# Reshaping a nanobody against a Paracoccus phenylacetic acid degradation protein

A proline set between two glycines in a loop was the landmark of this site on the target, a phenylacetic acid degradation protein from Paracoccus. All structures here were computed, and every verdict on binding is a prediction from a modelled interface, not a measurement.

Target sequence: MGIRILHADRDAVAATMPAVEGLSNRNGVLHGGAIMGLADHVGGTAATINLGPGQATTTLESKTNFLRPIRIGDTAHARCVALHRGRTAMIWQTTITRDDGKVAAIVTQTQMILEWRDGG

Starting nanobody, numbered sequentially along the chain: QVKLEESGGGSVQAGGSLRLSCAASGHIGKDYAMGWFRQVPGKEREGVARIIVRFDVSWYADSVRDRFTISQDNAKNTVYLQMNSLKLEDTAIYYCTLVDTSGFSSYSGKEVWGQGTQVTVSS

Here is the predicted structure of the unmutated complex.
Amino acid sequence: MGIRILHADRDAVAATMPAVEGLSNRNGVLHGGAIMGLADHVGGTAATINLGPGQATTTLESKTNFLRPIRIGDTAHARCVALHRGRTAMIWQTTITRDDGKVAAIVTQTQMILEWRDGG
Amino acid sequence: QVKLEESGGGSVQAGGSLRLSCAASGHIGKDYAMGWFRQVPGKEREGVARIIVRFDVSWYADSVRDRFTISQDNAKNTVYLQMNSLKLEDTAIYYCTLVDTSGFSSYSGKEVWGQGTQVTVSS
Repeated sequence: MGIRILHADRDAVAATMPAVEGLSNRNGVLHGGAIMGLADHVGGTAATINLGPGQATTTLESKTNFLRPIRIGDTAHARCVALHRGRTAMIWQTTITRDDGKVAAIVTQTQMILEWRDGG
Repeated sequence: QVKLEESGGGSVQAGGSLRLSCAASGHIGKDYAMGWFRQVPGKEREGVARIIVRFDVSWYADSVRDRFTISQDNAKNTVYLQMNSLKLEDTAIYYCTLVDTSGFSSYSGKEVWGQGTQVTVSS
């Protein structure tokens, strides 16, 4: 999918994904599935960075609002930030923008935190 | 198979320092985390520190924050735990761990464990 992580730390993950023909729908715009894949990648990365040793995560819920098309030839810009970091759950929000800076999608994910009881 | 070789344990007086090393060998992917657990006999294992190797991002337990530093040498697949201002409570067996992180979640497999190295802090 051509996803490139530009920045990753405990508080934020930023990435890009070029809108190429292979990711197009029939209307010459970036497929909604590719947008969801980009968000899953950055949200999963953010969650993993925030786990300690012996912890795992799984996605409980993910919701996407598609707001504007991204045309082929543009680039999708993702920025993922935490809305909540609790002991048992985290909520991550990814805002996806176009090269013109306009918001194309907003994704909110709930990530559950699981413990390995045997310590591995 | 991944193997972990730990070194650097020993005895030190309170307020002193030790540096632990852990070298990983074998079939290692490009996206992994390395870290340290510790265990006091009769108690459950406690996570100490972890580094996400690709991003050079570290995690610390609250009990060791600002006293311990995890770092890496990517060329050698080696991580170090610098332990400063050691306290009696830091006495434990320290285990190096490695986990594959390539799947977004921590599902690539179970953590691989070293055999442990004793750290003893005395007054």

In the starting model, binder residues F37, R50 and W59 gathered around that proline, the target's P53. From CDR2, the binder's I52, F55 and V57 covered the neighboring helix and strand, while CDR3 reached target residues H41, G44, T48 and G54.

## Trial 1: I52V

The CDR2 substitution I52V was predicted to improve binding. Valine rested against target I49 just as isoleucine had, so the contacts did not explain the gain, though the smaller branched side chain may have fitted more easily. This variant became the incumbent.

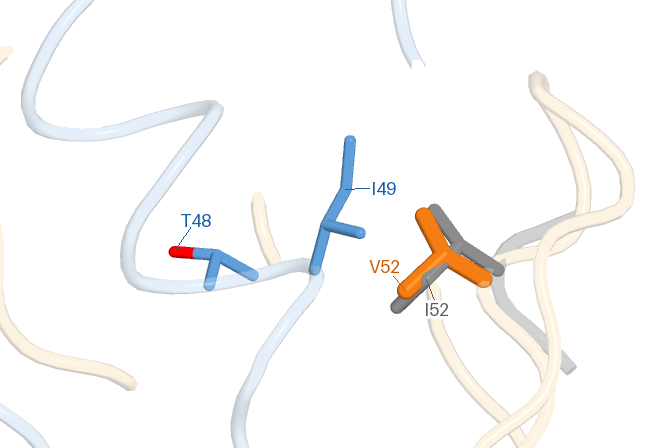
I52V beside target T48 and I49, with the old side chain gray, the new one orange and target residues blue. In every panel, a dashed line is a polar contact in that particular model; the text goes by what most predictions agree on, which may be fewer bonds.

## Trial 2: W59I

W59I, also in CDR2, came out behind in the prediction. Tryptophan had spanned target L51, G52 and P53, whereas isoleucine missed L51. The pose shifted, and binder R50 lost its hydrogen bonds to the backbone of target T48 and L51, suggesting that the broad ring had helped keep them aligned.

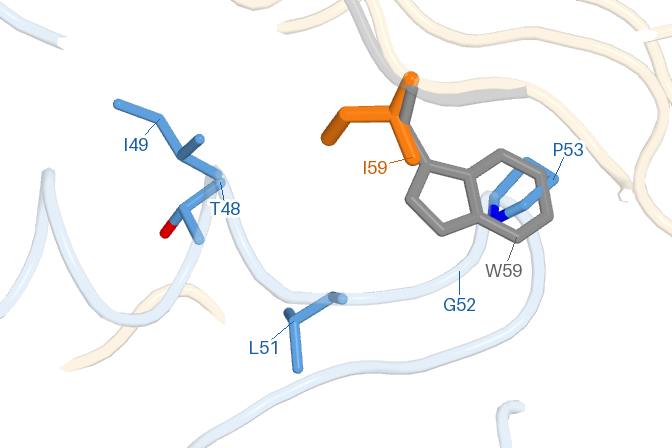
W59I near target L51, G52 and P53, with the old binder laid onto the new pose.

## Trial 3: F55M

The calculation strongly disfavored F55M. The CDR2 phenylalanine had bridged the target's strand residues I5 and A8 and its helical T45 and I49. With methionine, the binder could not be placed reliably. A flexible chain was probably a poor replacement for a flat ring on this largely nonpolar patch.

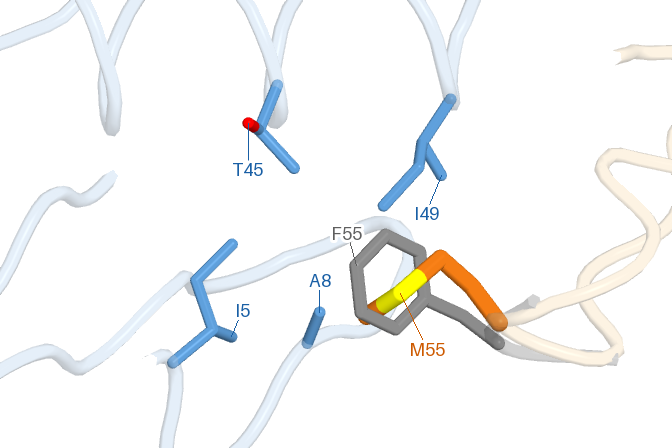
F55M laid onto the earlier design's pose, with target I5, A8, T45 and I49.

## Trial 4: K110L

K110L in CDR3 left predicted binding essentially unchanged. Lysine had made no consistent contact, and although leucine reached target W116, this nonpolar addition brought no clear benefit. The incumbent stayed.

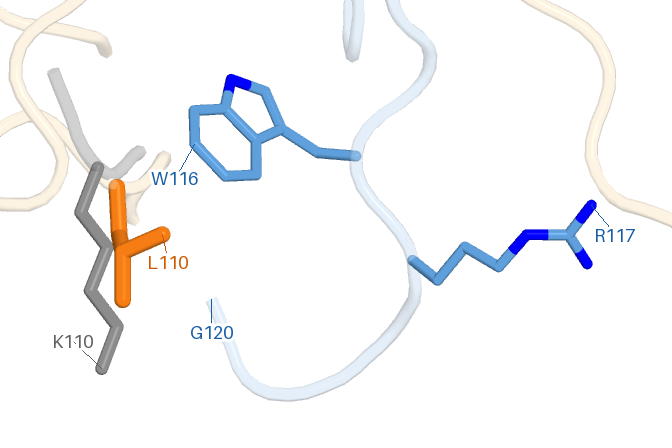
K110L with target W116, R117 and G120.

## Trial 5: R50L

R50L was expected to hurt badly. The CDR2 arginine had hydrogen-bonded to the backbone of target T48 and L51 while lying along L51, G52 and P53. A leucine side chain cannot donate such bonds, which may be why the variant had no dependable pose.

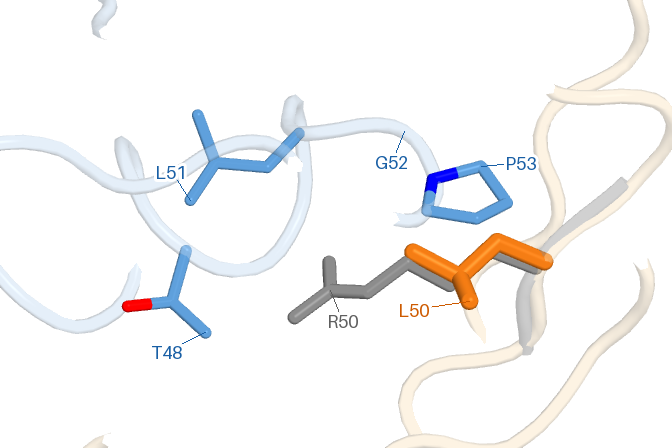
R50L laid onto the earlier design's pose, with target T48, L51, G52 and P53.

## Trial 6: W59V and S108M

Together, W59V in CDR2 and S108M in CDR3 were predicted to impair binding. Valine gave up target L51, and methionine, as marginal as the serine before it, only grazed target A56. In the shifted pose, binder F37 and W113 met target W116, while binder R50 traded its bonds to target T48 and L51 for the Q55 backbone. This echoed W59I, although neither substitution was tested alone.

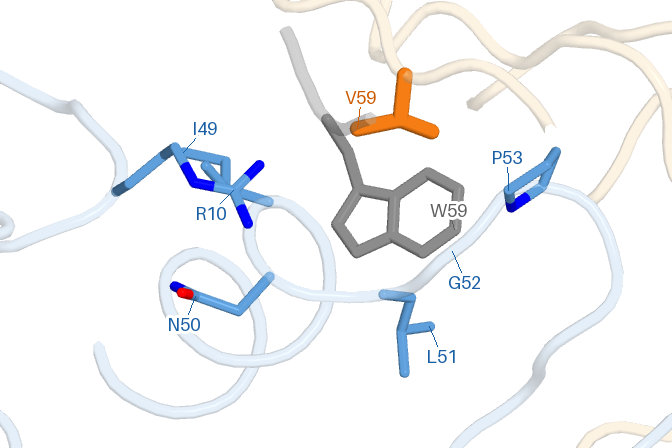
W59V with target R10 and the stretch from I49 to P53.

## Trial 7: R50K

R50K was disfavored by the calculation. Lysine preserved the hydrogen bonds to the backbone of target T48 and L51 and still lay against P53, but no longer against L51 and G52. Charge and hydrogen bonding seemed insufficient without arginine's longer, flatter surface.

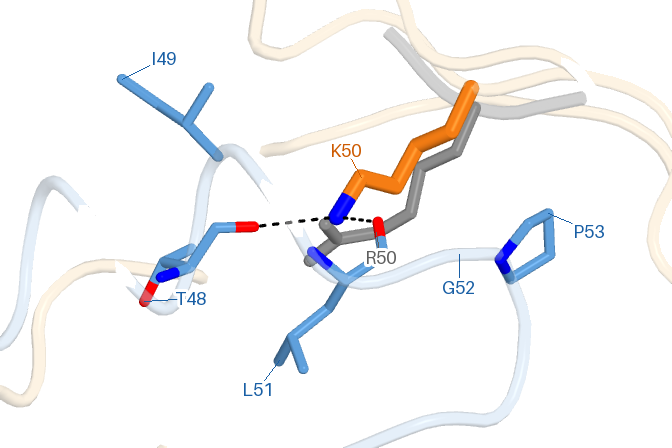
R50K beside target T48, L51, G52 and P53.

## Trial 8: R50K and E111P

Pairing R50K with E111P in CDR3 was expected to hurt. Lysine again covered less of the loop. Proline exchanged glutamate's hydrogen bond to the target G54 backbone for contact with W116, and binder F55 slipped off target I49. The new contact evidently did not rescue the lysine variant.

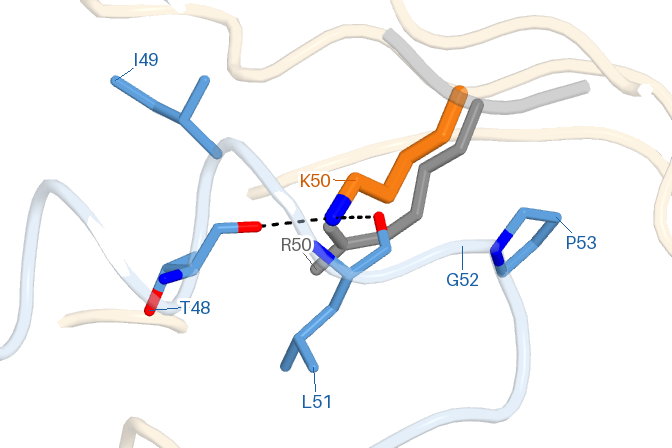
R50K in the paired variant, with target T48, L51, G52 and P53.

## Trial 9: F55Y and S106A

F55Y with the CDR3 substitution S106A came out about level with the incumbent and was not kept. Tyrosine retained phenylalanine's partners, consistent with an aromatic ring suiting that patch. Serine's hydrogen bonds to target T59 and Q111 gave way to a main-chain bond between alanine and target T57, and binder F104 gained contact with target G44.

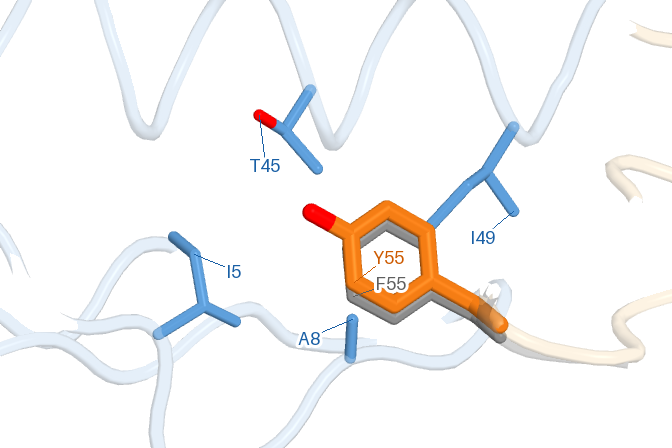
F55Y against target I5, A8, T45 and I49.

## Trial 10: V99E and F104H

The CDR3 pair V99E and F104H came out ahead in the prediction. Valine had lacked a stable partner, but glutamate lay against target W116. Phenylalanine had only brushed target D40, whereas histidine settled against D40 and G44, plausibly because a polar ring suited an acidic neighbor.

The pose moved too. Binder F37 and T97 reached target W116, and the backbone of binder S105 bonded to target T58, while binder W59 and E111 released target L51 and the G54 backbone, respectively. Neither substitution could take sole credit, and both joined I52V in the new incumbent.

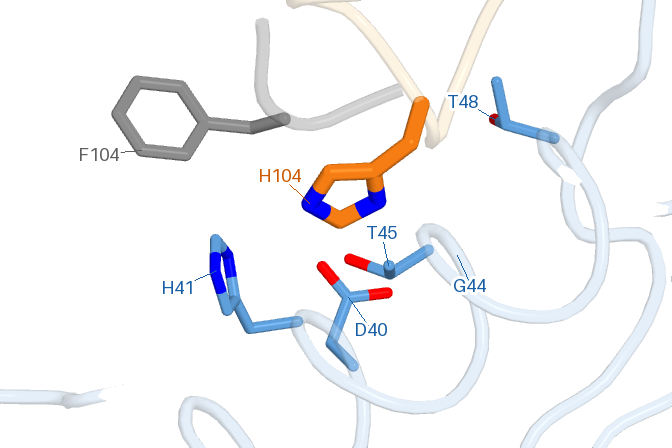
F104H near target D40, H41 and G44, with the old binder laid onto the new pose.

## Trial 11: V57P

V57P in CDR2 was predicted to impair binding severely. Valine had touched target R10 and I49, but proline kept only I49, and binder F37, T97 and E99 all left target W116. Proline's constrained backbone may have distorted CDR2 and disturbed distant contacts.

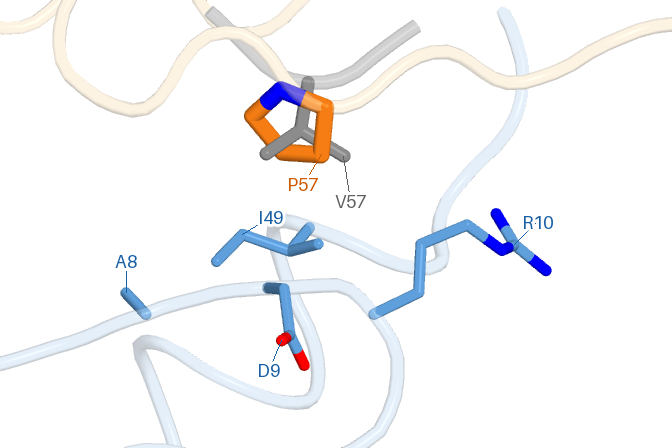
V57P with target A8, D9, R10 and I49.

## Trial 12: S58A and Y107R

The calculation disfavored S58A in CDR2 combined with Y107R in CDR3. Binder position 58 merely skimmed target R10 either way. Tyrosine had rested on target A56 and W116, whereas arginine found no lasting partner, and binder T97 and E99 also lost W116. The missing ring was the likelier cause, though it was not isolated.

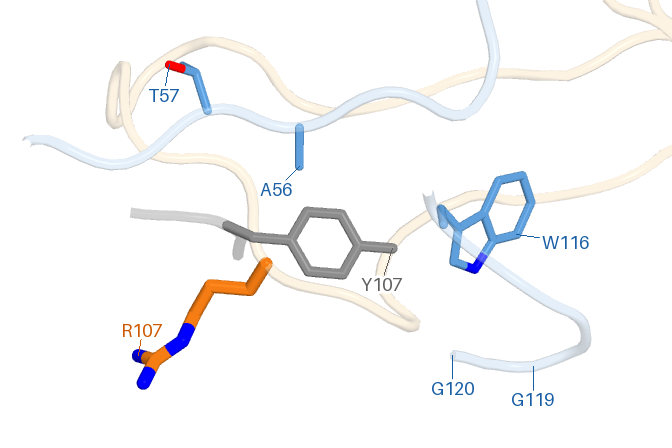
Y107R near target A56, T57 and W116.

## Trial 13: F55L and S58Y

F55L with S58Y fell far behind in the prediction. Leucine held target A8 and I49 but lost I5 and T45. Tyrosine, like serine, hardly reached target R10, which binder V57 now lost. As with methionine, the result suggested that position 55 needed a ring's breadth, although S58Y may have contributed.

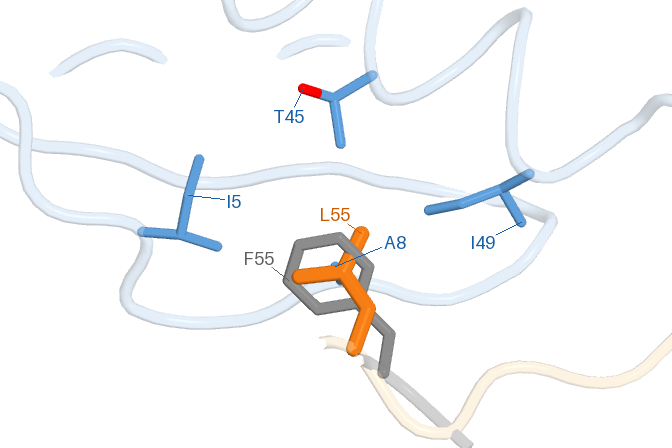
F55L with target I5, A8, T45 and I49.

## Trial 14: F55Y and E111I

Combining F55Y with E111I was expected to hurt greatly. Tyrosine kept the ring's contacts, and isoleucine touched target W116 as glutamate had, so local contacts explained little. Elsewhere, binder Y107 gained target L114, while binder F37, T97 and E99 came away from W116.

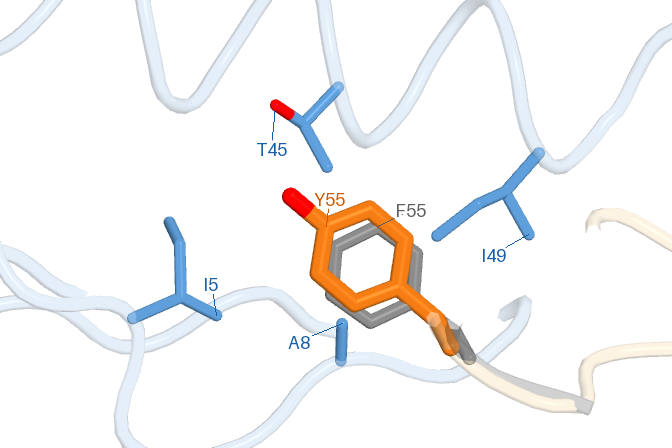
F55Y among target I5, A8, T45 and I49.

## Trial 15: Y107F and E111I

Y107F plus E111I came out behind the incumbent in the prediction. Without its hydroxyl, the ring kept target A56 but swapped W116 for L114. Isoleucine stayed on target W116, which binder F37, T97 and E99 again left. A new hydrogen bond between binder H104 and target H41 apparently did not compensate. Suspicion fell on E111I, shared with the previous trial but never tested alone.

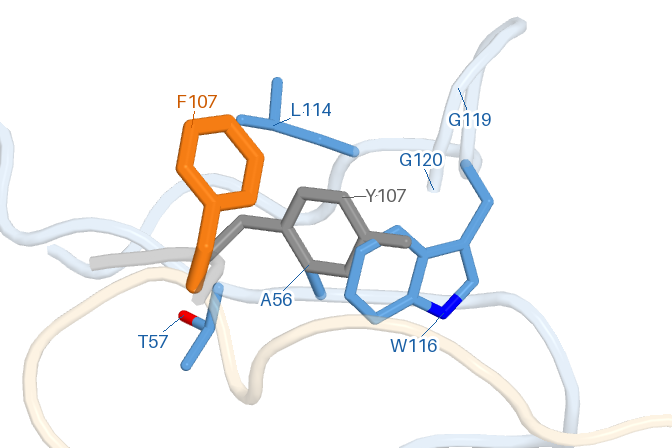
Y107F with target A56, L114 and W116.

## Trial 16: F55Y and E99Q

F55Y together with E99Q was predicted to impair binding. Tyrosine again held the same patch, but glutamine abandoned glutamate's place on target W116 and only grazed Q55. Binder F37 and T97 also lost W116, and binder H104 lost target G44, although binder E111 recovered its bond to target G54.

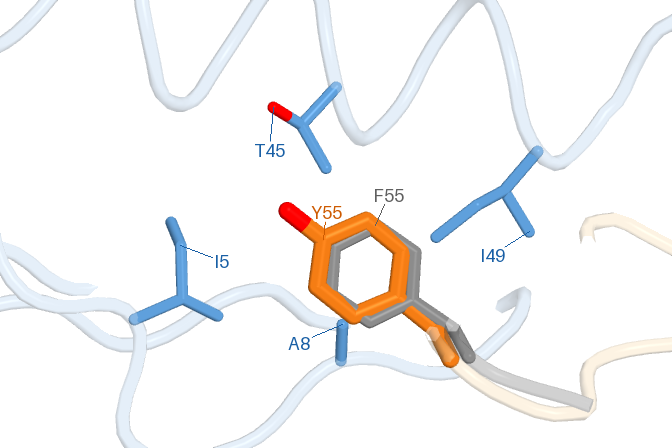
F55Y beside target I5, A8, T45 and I49.

## Trial 17: E99Q

On its own, E99Q was disfavored by the calculation. Glutamine left target W116 to hydrogen-bond with the Q55 backbone. Binder F37 and T97 lost W116 too, and binder S105 lost its bond to target T58. Since glutamine and glutamate are similar in size, the carboxylate itself probably supported the incumbent's arrangement.

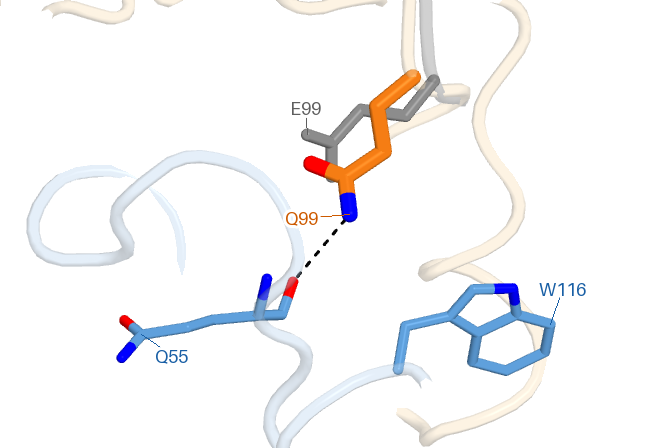
E99Q with target Q55 and W116.

## Trial 18: S106A and E111Y

S106A with E111Y made little predicted difference, and the incumbent stood. Serine had lightly touched target T57 and T58, whereas alanine formed a main-chain bond with T57. Tyrosine kept glutamate's contact with target W116 and also lay against G54, bonding to its backbone. These gains may have offset the departure of binder F37, T97 and E99 from W116.

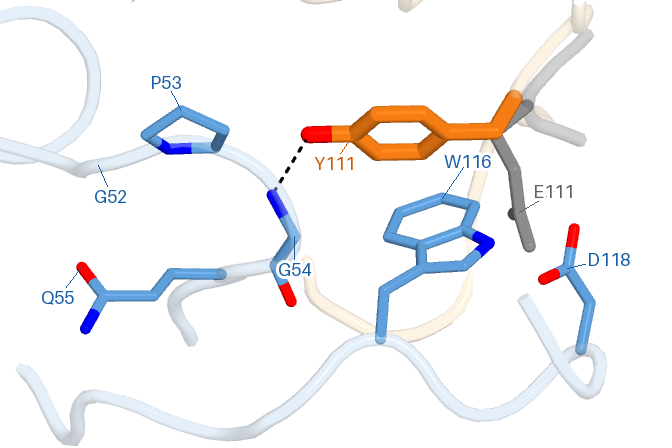
E111Y near target P53, G54, Q55 and W116.

## What the predictions favored

The best design came from trial 10 and carried I52V, V99E and F104H. It was predicted to bind far better than the start, with moderate confidence in its modelled interface.

Final sequence: QVKLEESGGGSVQAGGSLRLSCAASGHIGKDYAMGWFRQVPGKEREGVARIVVRFDVSWYADSVRDRFTISQDNAKNTVYLQMNSLKLEDTAIYYCTLEDTSGHSSYSGKEVWGQGTQVTVSS

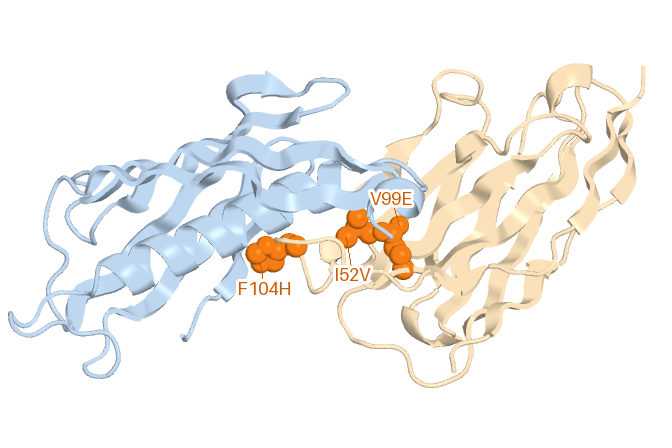
The whole final complex, with the target pale blue, the binder pale orange and side chains that differ from the start as orange spheres.

At the target's proline loop, the predictions favored arginine at binder position 50, combining hydrogen bonds to the target backbone with broad contact, and a large tryptophan at 59. The nonpolar patch around target I49 suited an aromatic ring at binder position 55 and compact valines at 52 and 57. Phenylalanine was the safest ring, since tyrosine was neutral in only one of its pairings.

In CDR3, the calculation preferred glutamate at 99 together with histidine at 104, facing target W116 and D40, respectively. Binder F37, T97, Y107, E111 and W113 completed the cluster around W116.

The predictions argued against aliphatic replacements at binder positions 50, 55 and 59, lysine at 50, proline at 57 and glutamine at 99. On the weaker evidence of paired substitutions, they also discouraged arginine at 107 and isoleucine at 111.